Target, a DUF4124 domain-containing protein from Muribaculaceae: MKTGKSHLLPLILGLLICLSCERSGYYNDDQRKRLDLLTATRWTEQSTDSHDPENPIECRQSWSFDKKGKASVTYKWTDKDGNTTYNETQYYDWTFTTENFAVIYLYSATHGDLFWLIEKLTADELRVKAAVMDPVLNPTIPQRRIVLQATMR

Starting binder, a nanobody: QVQLVESGGGLVQAGGSLRLSCAASERTSSFGAMGWFRQAPGKEREFVAAIYVRLDLPDYADSVKGRFTISRDNNKNTISLQMNSLKPEDTAVYYCAAIERRESYFSEEKVAHWGQGTQVTVSS

This is the structural model for those sequences.
Amino acid sequence: MKTGKSHLLPLILGLLICLSCERSGYYNDDQRKRLDLLTATRWTEQSTDSHDPENPIECRQSWSFDKKGKASVTYKWTDKDGNTTYNETQYYDWTFTTENFAVIYLYSATHGDLFWLIEKLTADELRVKAAVMDPVLNPTIPQRRIVLQATMR
Amino acid sequence: QVQLVESGGGLVQAGGSLRLSCAASERTSSFGAMGWFRQAPGKEREFVAAIYVRLDLPDYADSVKGRFTISRDNNKNTISLQMNSLKPEDTAVYYCAAIERRESYFSEEKVAHWGQGTQVTVSS
């Protein structure tokens, strides 16, 4: 029970929103568009870790979301010689936490929680600010921008 | 059993710099976050800085923002805290701390592993 208040609140809100969507069996046009866009493709971010500039690491993460509230991510890191140094697939449950579907809540008993505040969602681009607490409820929480491109399923 | 070992503490004049290190007995990717708390004599232990491993995302107490920088070495089991523009009020024992991977937020109540602490003393 200690210090879980903020985690309980986002989880409770996520469950209530999820139950509401399921109970209604109905999304408005904007909600349906966001859901359809999010679930239509994989979402891939490619970046370079240059903490050691003589040995950069290419870092790839590829996300998939389904309409049943399941998500997965595959991480792959490749060194400058082409060797894979990290390859892991992680699984999350996911839901939207606001009526306008502005925040993706990702949660896993194994990997913890992530909150993605959507800045842009088109057929080609998903741009988010990622945080460890709901940034709508906690606007001073540190956030990292992630820009993901649509890739084929 | 996870062990955290701090190093780099010492005595420095105000305006000076120190770099603390924390070596973990496991890869830092085994944790949700790692970071630092500090405790001055007669005061409660307070949050200083953390890095959320999965997001590579630092967080700082307001009192140290702009002066302290936390970093993680992806090739080693260490985090570091670069402390610049040190003030006498930064004098404290600094503790390395880690939360489990399943935990989301770095708070004292969620810390699963503590270091023994290293003394930082900033003189006028």
């Amino acid at each position: 029970m200690k210090t879980g208040k903020s985690h309980l609140l986002p989880l409770i809100l996520g469950l209530l929103i999820c139950l509401s969507c399921e109970r209604s069996g109905y999304y408005n046009d904007d909600q349906r568009k966001r859901l359809d866009l999010l679930t239509a493709t994989r979402w891939t971010e490619q970046s370079t870790d240059s903490h050691d500039p003589e040995n950069p690491i290419e870092c790839r993460q590829s996300w998939s979301f389904d309409k049943k509230g399941k998500a997965s991510v595959t991480y792959k890191w490749t060194d400058k010689d082409g060797n894979t140094t990290y390859n892991e697939t992680q699984y999350y449950d996911w839901t939207f936490t606001t009526e306008n579907f502005a925040v993706i809540y990702l949660y896993s008993a194994t990997h913890g929680d992530l909150f993605w505040l959507i800045e842009k969602l088109t057929a080609d681009e998903l741009r988010v600010k990622a945080a460890v607490m709901d940034p709508v409820l906690n606007p001073t929480i540190p956030q990292r921008r992630i820009v993901l491109q649509a890739t084929m399923r | 059993q996870v062990q955290l070992v701090e190093s780099g503490g010492g005595l420095v004049q105000a305006g000076g710099s120190l770099r603390l290190s924390c070596a973990a007995s496991e890869r830092t990717s085994s944790f949700g976050a790692m970071g630092w708390f500090r405790q001055a004599p007669g005061k409660e232990r307070e949050f200083v800085a953390a890095i959320y491993v999965r997001l590579d995302l630092p967080d700082y107490a307001d009192s140290v923002k702009g002066r302290f920088t936390i970093s993680r070495d992806n090739n080693k089991n260490t985090i570091s805290l670069q402390m610049n523009s040190l003030k006498p009020e930064d004098t404290a024992v600094y503790y390395c701390a880690a939360i489990e991977r399943r935990e989301s937020y770095f708070s004292e109540e969620k810390v699963a592993h503590w270091g023994q602490g290293t003394q930082v003393t900033v003189s006028s």

Numbering is sequential along each chain, not by an antibody scheme. All structures and binding effects here are computed rather than observed.

The site spans strands and loops. The binder's CDR2 meets target Tyr92, Leu114, Ala130 to Val132, Pro142 and Gln143, while CDR3 reaches Glu88, the loop around His111, and Met133. Below, substituted residues are the binder's, and whatever they touch is the target's.

## Round 1: positions 104 and 105

In CDR3, serine 104 goes to tyrosine and tyrosine 105 to glutamate. Ser104 hydrogen-bonds to the Asp113 backbone, and Tyr105 rests on Met133 and Ile141. The variant is predicted to bind far worse. No reliable pose emerges; bulk at 104 or charge against a nonpolar patch could be responsible.

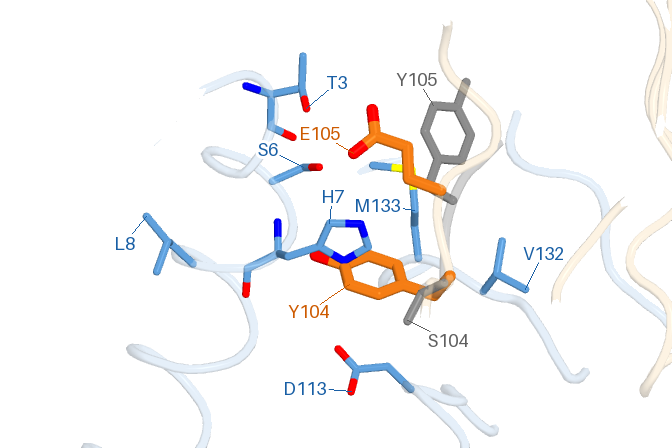
Serine 104 to tyrosine and tyrosine 105 to glutamate, overlaid on the earlier pose near Asp113 and Met133, with old side chains gray, new ones orange and target residues blue. The close-ups each come from a single predicted structure, whose polar contacts are dashed; the text counts only contacts that most of the models share.

## Round 2: positions 57 and 101

Leucine 57 goes to lysine and arginine 101 to valine. In CDR2, Leu57 lies against Pro142 and Gln143; in CDR3, Arg101 salt-bridges Glu88 and hydrogen-bonds to His111. The pair is expected to reduce affinity sharply. The pose becomes uncertain, perhaps because valine cannot make those bonds or lysine suits the packing poorly.

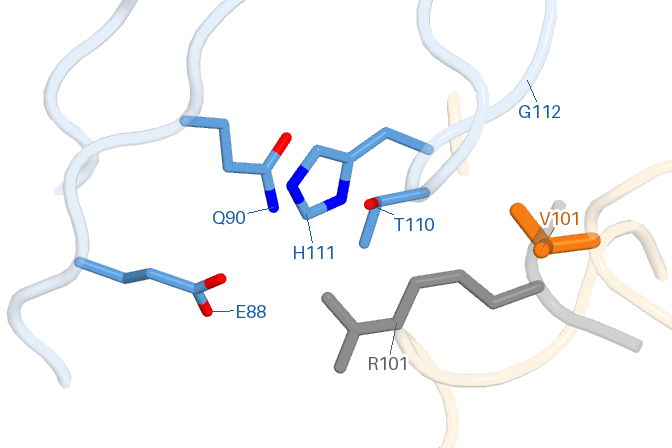
Arginine 101 to valine, near target Glu88 and His111.

## Round 3: positions 32 and 100

Glycine 32 (CDR1) goes to serine and glutamate 100 (CDR3) to proline. Neither has a steady partner. Predicted binding stays about level, and the starting design remains the running best. The new residues make no lasting contact either, although binder Ser104 now packs against Asp113.

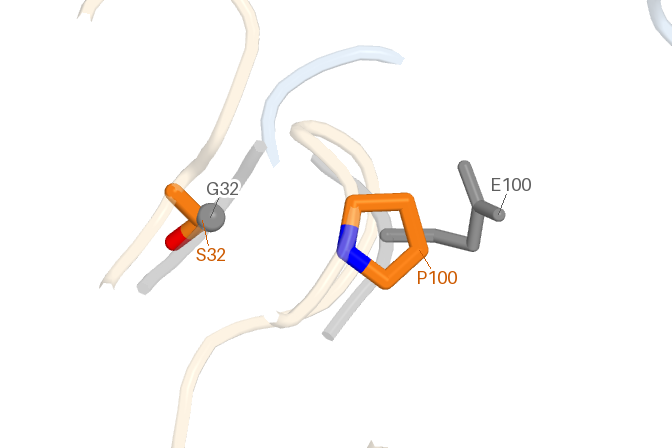
Glycine 32 to serine and glutamate 100 to proline, with no target residue close enough to draw.

## Round 4: positions 59 and 104

Aspartate 59 (CDR2), which leans on Pro142, goes to tyrosine, and serine 104, bonded to the Asp113 backbone, to aspartate. This is expected to hurt badly. The binder cannot be placed reliably. Repulsion from target Asp113 is plausible, as is crowding by the tyrosine.

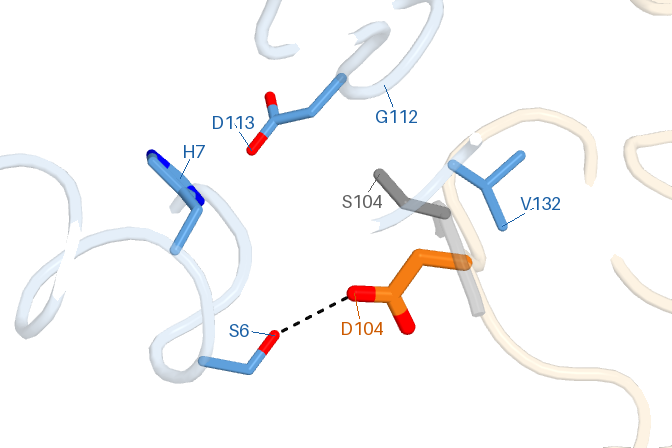
Serine 104 to aspartate, near target Gly112 and Asp113.

## Round 5: positions 56 and 103

Aspartate 56 (CDR2), which grazes His51, goes to arginine, and glutamate 103 (CDR3), without steady contacts, to aspartate. The substitutions are expected to enhance affinity and give a new running best. Arg56 hydrogen-bonds to Ser47 and packs against Cys59 and Trp77, despite the like charge of target Arg144 nearby. Asp103 stays free, while binder Ser29, Leu57 and Arg72 gain packing. The broader interface may explain the gain.

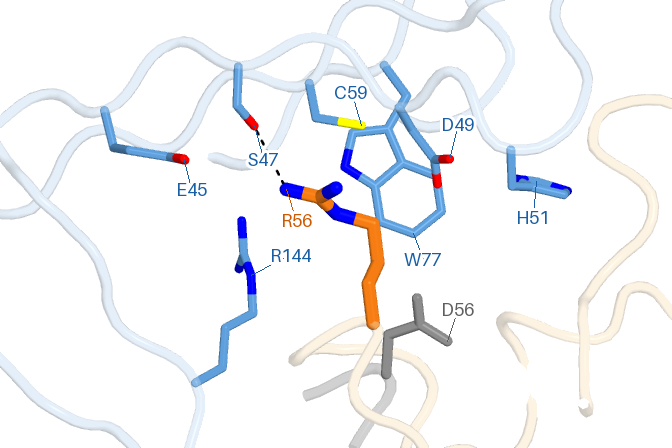
Aspartate 56 to arginine, near target Ser47, Cys59, Trp77 and Arg144.

## Round 6: positions 54, 56, 101 and 102

Arginine 54 goes to glutamine, arginine 56 to methionine, arginine 101 to lysine and arginine 102 to asparagine. Arg54 (CDR2) bonds to Tyr92 and the His111 backbone, Arg56 to Ser47, and Arg101 to Glu88 and His111; Arg102 skims the His111 loop. Binding is predicted to be much worse. Lys101 packs against His111 without the salt bridge, and the others hardly reach the target. Losing arginine's reach and hydrogen bonds probably matters, though no single position can be blamed.

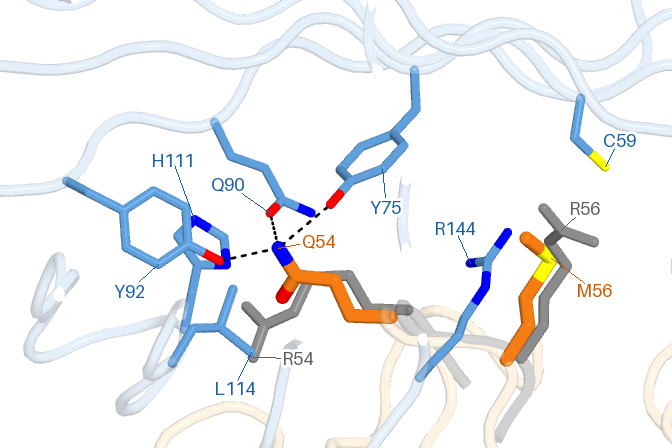
Arginine 54 to glutamine and arginine 56 to methionine, near target Tyr92, His111 and Arg144.

## Round 7: positions 29 and 103

Serine 29 (CDR1), which touches Tyr86, goes to phenylalanine, and aspartate 103, without a steady partner, to glutamine. The variant is predicted to bind better and becomes the running best. Phe29 meets both Trp77 and Tyr86, while Gln103 stays free, so aromatic packing is the likelier cause. Binder Arg27 also gains a bond to the Thr85 backbone, though Leu55 loses Ala130 and Ala131.

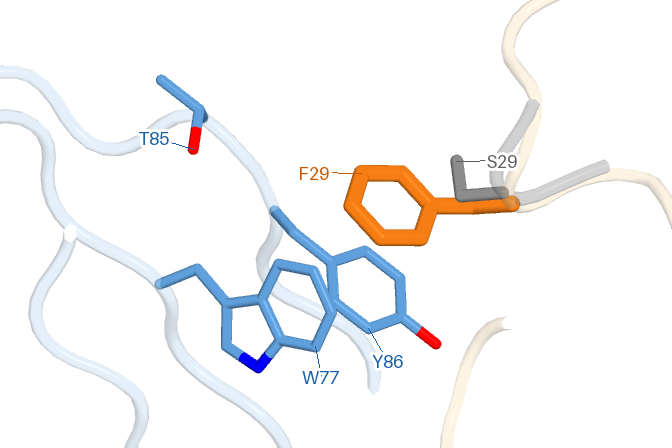
Serine 29 to phenylalanine, near target Trp77 and Tyr86.

## Round 8: positions 30 and 56

Serine 30 (CDR1), with no steady contact, goes to glycine, and arginine 56 to aspartate. Arg56 bonds to Ser47, packs against Cys59 and Trp77, and now salt-bridges Asp49, still close to Arg144. Expected affinity is about unchanged, and the running best stands. Gly30 stays free and Asp56 only brushes Arg144. Relief of charge repulsion and extra packing by binder Arg27 and Phe29 may offset the losses.

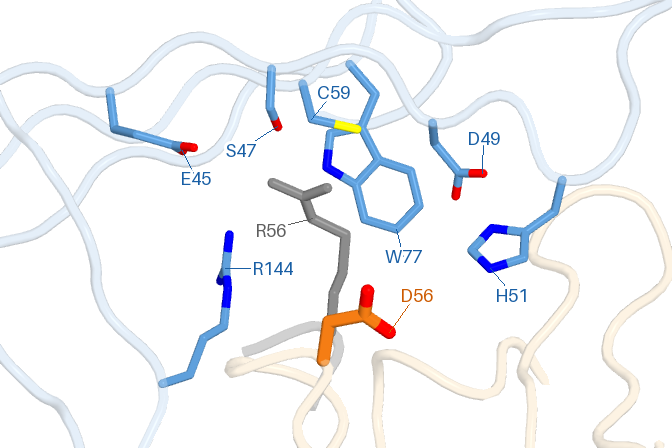
Arginine 56 to aspartate, near target Ser47, Asp49 and Arg144.

## Round 9: positions 32, 56, 105 and 108

Glycine 32 goes to serine, arginine 56 to aspartate, tyrosine 105 to leucine and glutamate 108 (CDR3) to leucine. Gly32 is free, Arg56 holds the same partners, Tyr105 covers Met133 and Ile141, and Glu108 grazes Met1. Together they are expected to help, and all carry forward into the running best.

Asp56 makes a backbone hydrogen bond with Arg144, Leu105 keeps Met133, and Ser32 and Leu108 lack steady partners. Binder Phe29 adds Tyr75, and Arg54 trades bonds to Gln90 and His111 for one to the Gly112 backbone. The substitutions at 32 and 56 appeared in neutral rounds, hinting at the leucines or the combination, but the contacts do not settle it.

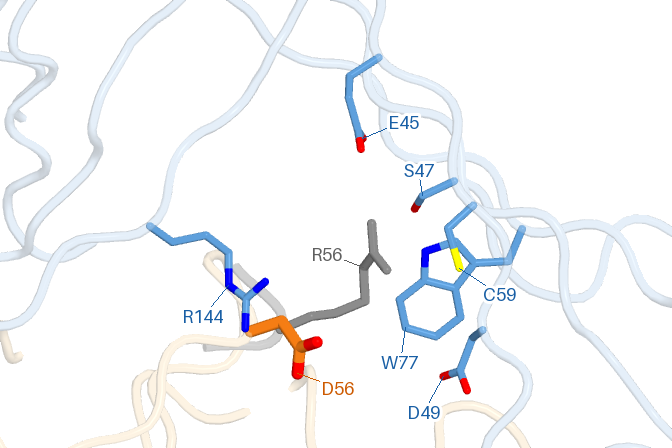
Arginine 56 to aspartate, near target Asp49, Trp77 and Arg144.

## Round 10: positions 58 and 104

Proline 58 (CDR2), lightly touching Pro142 and Arg144, goes to asparagine, and serine 104, bonded to the Asp113 backbone, to alanine. A large reduction in affinity is expected. The new residues make only glancing contact, the Asp113 bond disappears, and binder Arg54 and Asp56 release Gly112 and Arg144. The missing hydroxyl may be the cause, or a looser CDR2 without proline.

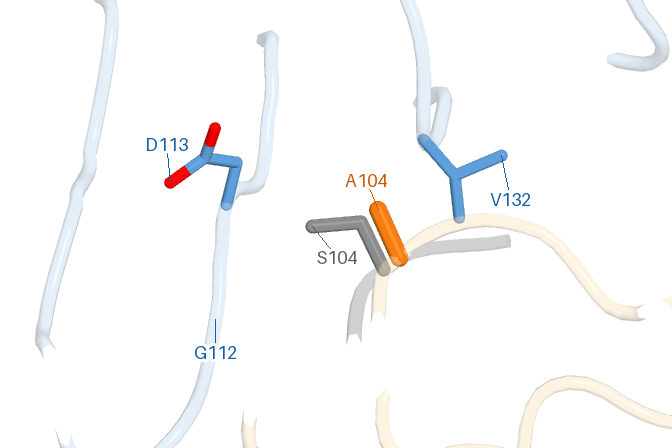
Serine 104 to alanine, near target Asp113 and Val132.

## Round 11: positions 27 and 29

In CDR1, arginine 27 goes to threonine and phenylalanine 29 to isoleucine. Arg27 bonds to the Thr85 backbone and lies on Tyr86; Phe29 nestles against Tyr75, Trp77 and Tyr86. The variant is predicted to bind worse. Thr27 merely grazes Trp77, and Ile29 loses Tyr75, suggesting that these smaller side chains cover the aromatic patch less well.

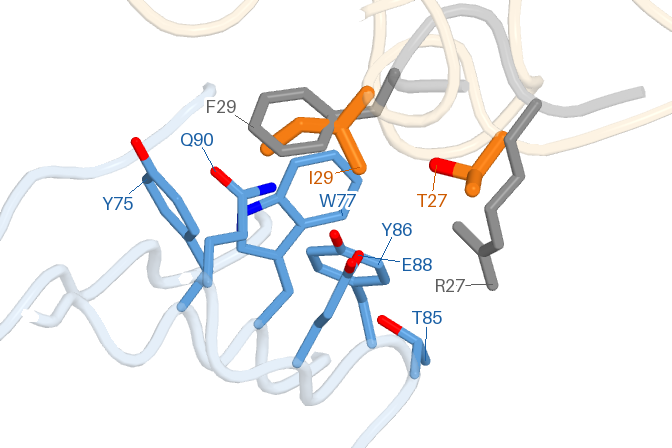
Arginine 27 to threonine and phenylalanine 29 to isoleucine, near target Tyr75, Trp77, Thr85 and Tyr86.

## Round 12: positions 56 and 105

Aspartate 56, bonded through its backbone to Arg144, goes to serine, and leucine 105, resting on Met133, to isoleucine. Predicted binding is much the same, so neither is kept. Ser56 packs against Arg144, and Ile105 against Val132 and Met133. Both positions seem to have some latitude.

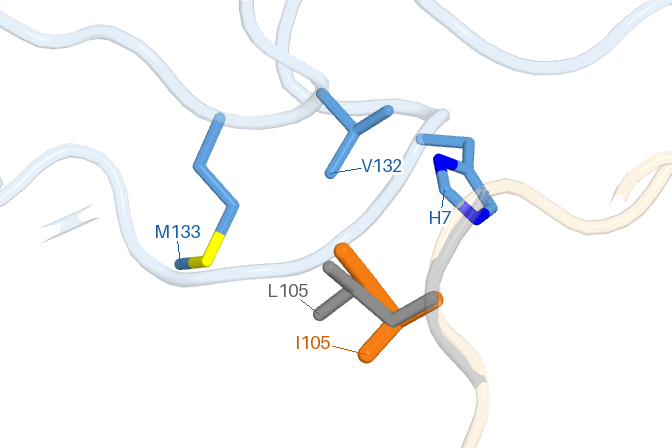
Leucine 105 to isoleucine, near target Val132 and Met133.

## Round 13: positions 27 and 29

Arginine 27, on Thr85 and Tyr86, goes to tyrosine, and phenylalanine 29, in the aromatic patch, to asparagine. These are expected to hurt greatly. Tyr27 scarcely reaches Thr85, Asn29 keeps Trp77 and Tyr86 but not Tyr75, and binder Arg101 loses a hydrogen bond to Tyr86. A polar amide probably suits these rings poorly, though losing Arg27 may contribute.

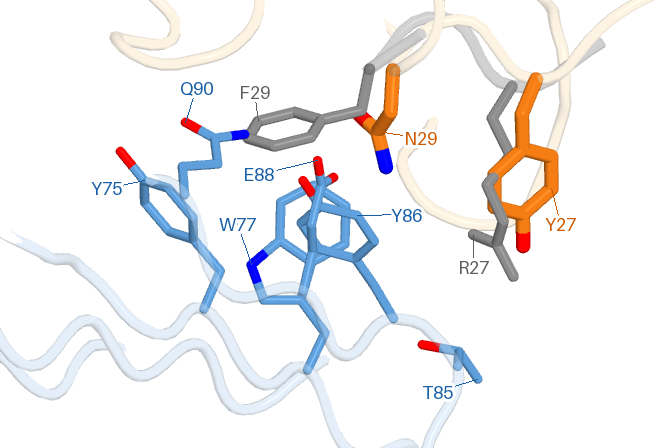
Arginine 27 to tyrosine and phenylalanine 29 to asparagine, near target Trp77, Thr85 and Tyr86.

## Round 14: positions 54, 56, 104 and 105

Arginine 54 goes to phenylalanine, aspartate 56 to proline, serine 104 to threonine and leucine 105 to isoleucine. The old residues engage, respectively, Tyr92, Gly112 and Leu114; Arg144; Asp113; and Met133. Predicted affinity falls steeply, and no dependable pose remains. Ile105 was tolerated earlier, so suspicion falls on lost arginine bonds, backbone strain from proline, or threonine's extra methyl.

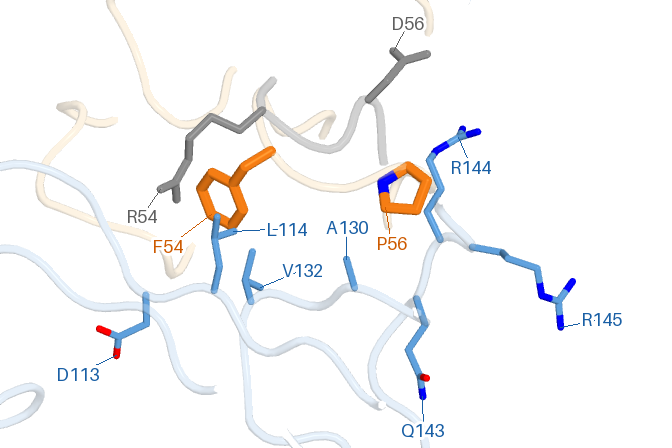
Arginine 54 to phenylalanine and aspartate 56 to proline, overlaid on the earlier pose near target Leu114 and Arg144.

## Round 15: positions 29, 52, 57 and 101

Phenylalanine 29 goes to glutamate, tyrosine 52 (CDR2) to lysine, leucine 57 to aspartate and arginine 101 to lysine. Phe29 covers the aromatic patch, Tyr52 touches Val132, Leu57 lies along Pro142 to Arg144, and Arg101 engages Tyr86, Glu88, His111 and Gly112. The variant is predicted to bind far worse. Its placement is uncertain, plausibly because charges replace side chains that pack well.

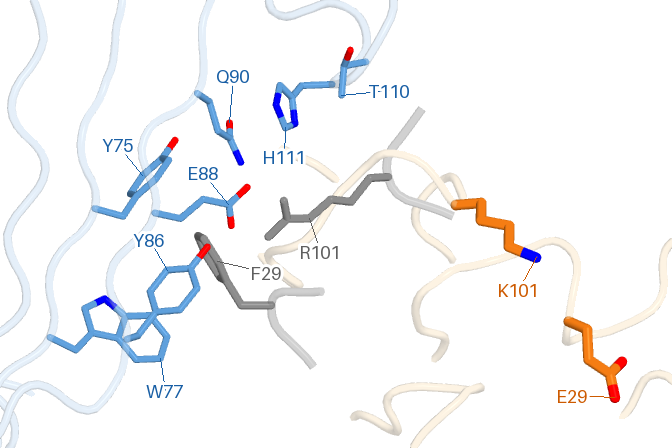
Phenylalanine 29 to glutamate and arginine 101 to lysine, near target Trp77, Tyr86 and Glu88.

## What this target wants

The best design is that of round 9: QVQLVESGGGLVQAGGSLRLSCAASERTFSFSAMGWFRQAPGKEREFVAAIYVRLDLPDYADSVKGRFTISRDNNKNTISLQMNSLKPEDTAVYYCAAIERRQSLFSLEKVAHWGQGTQVTVSS

It differs from the start by Phe29, Ser32, Gln103, Leu105 and Leu108, and is predicted, with a confidently modelled interface, to bind far better.

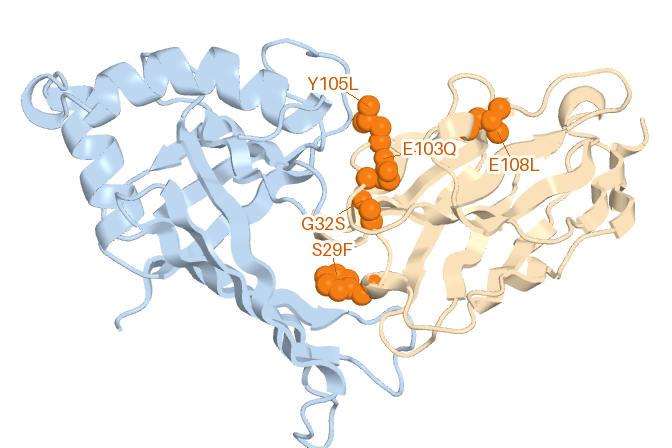
The final complex, with the target pale blue, the binder pale orange and side chains that differ from the start as orange spheres.

The predictions favor an aromatic ring at binder position 29 against target Tyr75, Trp77 and Tyr86, with arginine at 27 reaching Thr85. They favor arginines at 54 and 101 to engage Tyr92, Glu88 and the His111 loop, and serine at 104 for the Asp113 backbone. Hydrophobic side chains at 52, 55, 57 and 105 cover the target's Leu114, Val132, Met133 and Pro142. Position 56 accepts aspartate, arginine or serine, and 32, 103 and 108 make no steady contact.

Since substitutions always came in groups, each preference is an inference. Even so, the predictions argue against putting charges at the hydrophobic positions, shrinking Phe29, or replacing Arg54, Arg101 or Ser104, even with similar residues.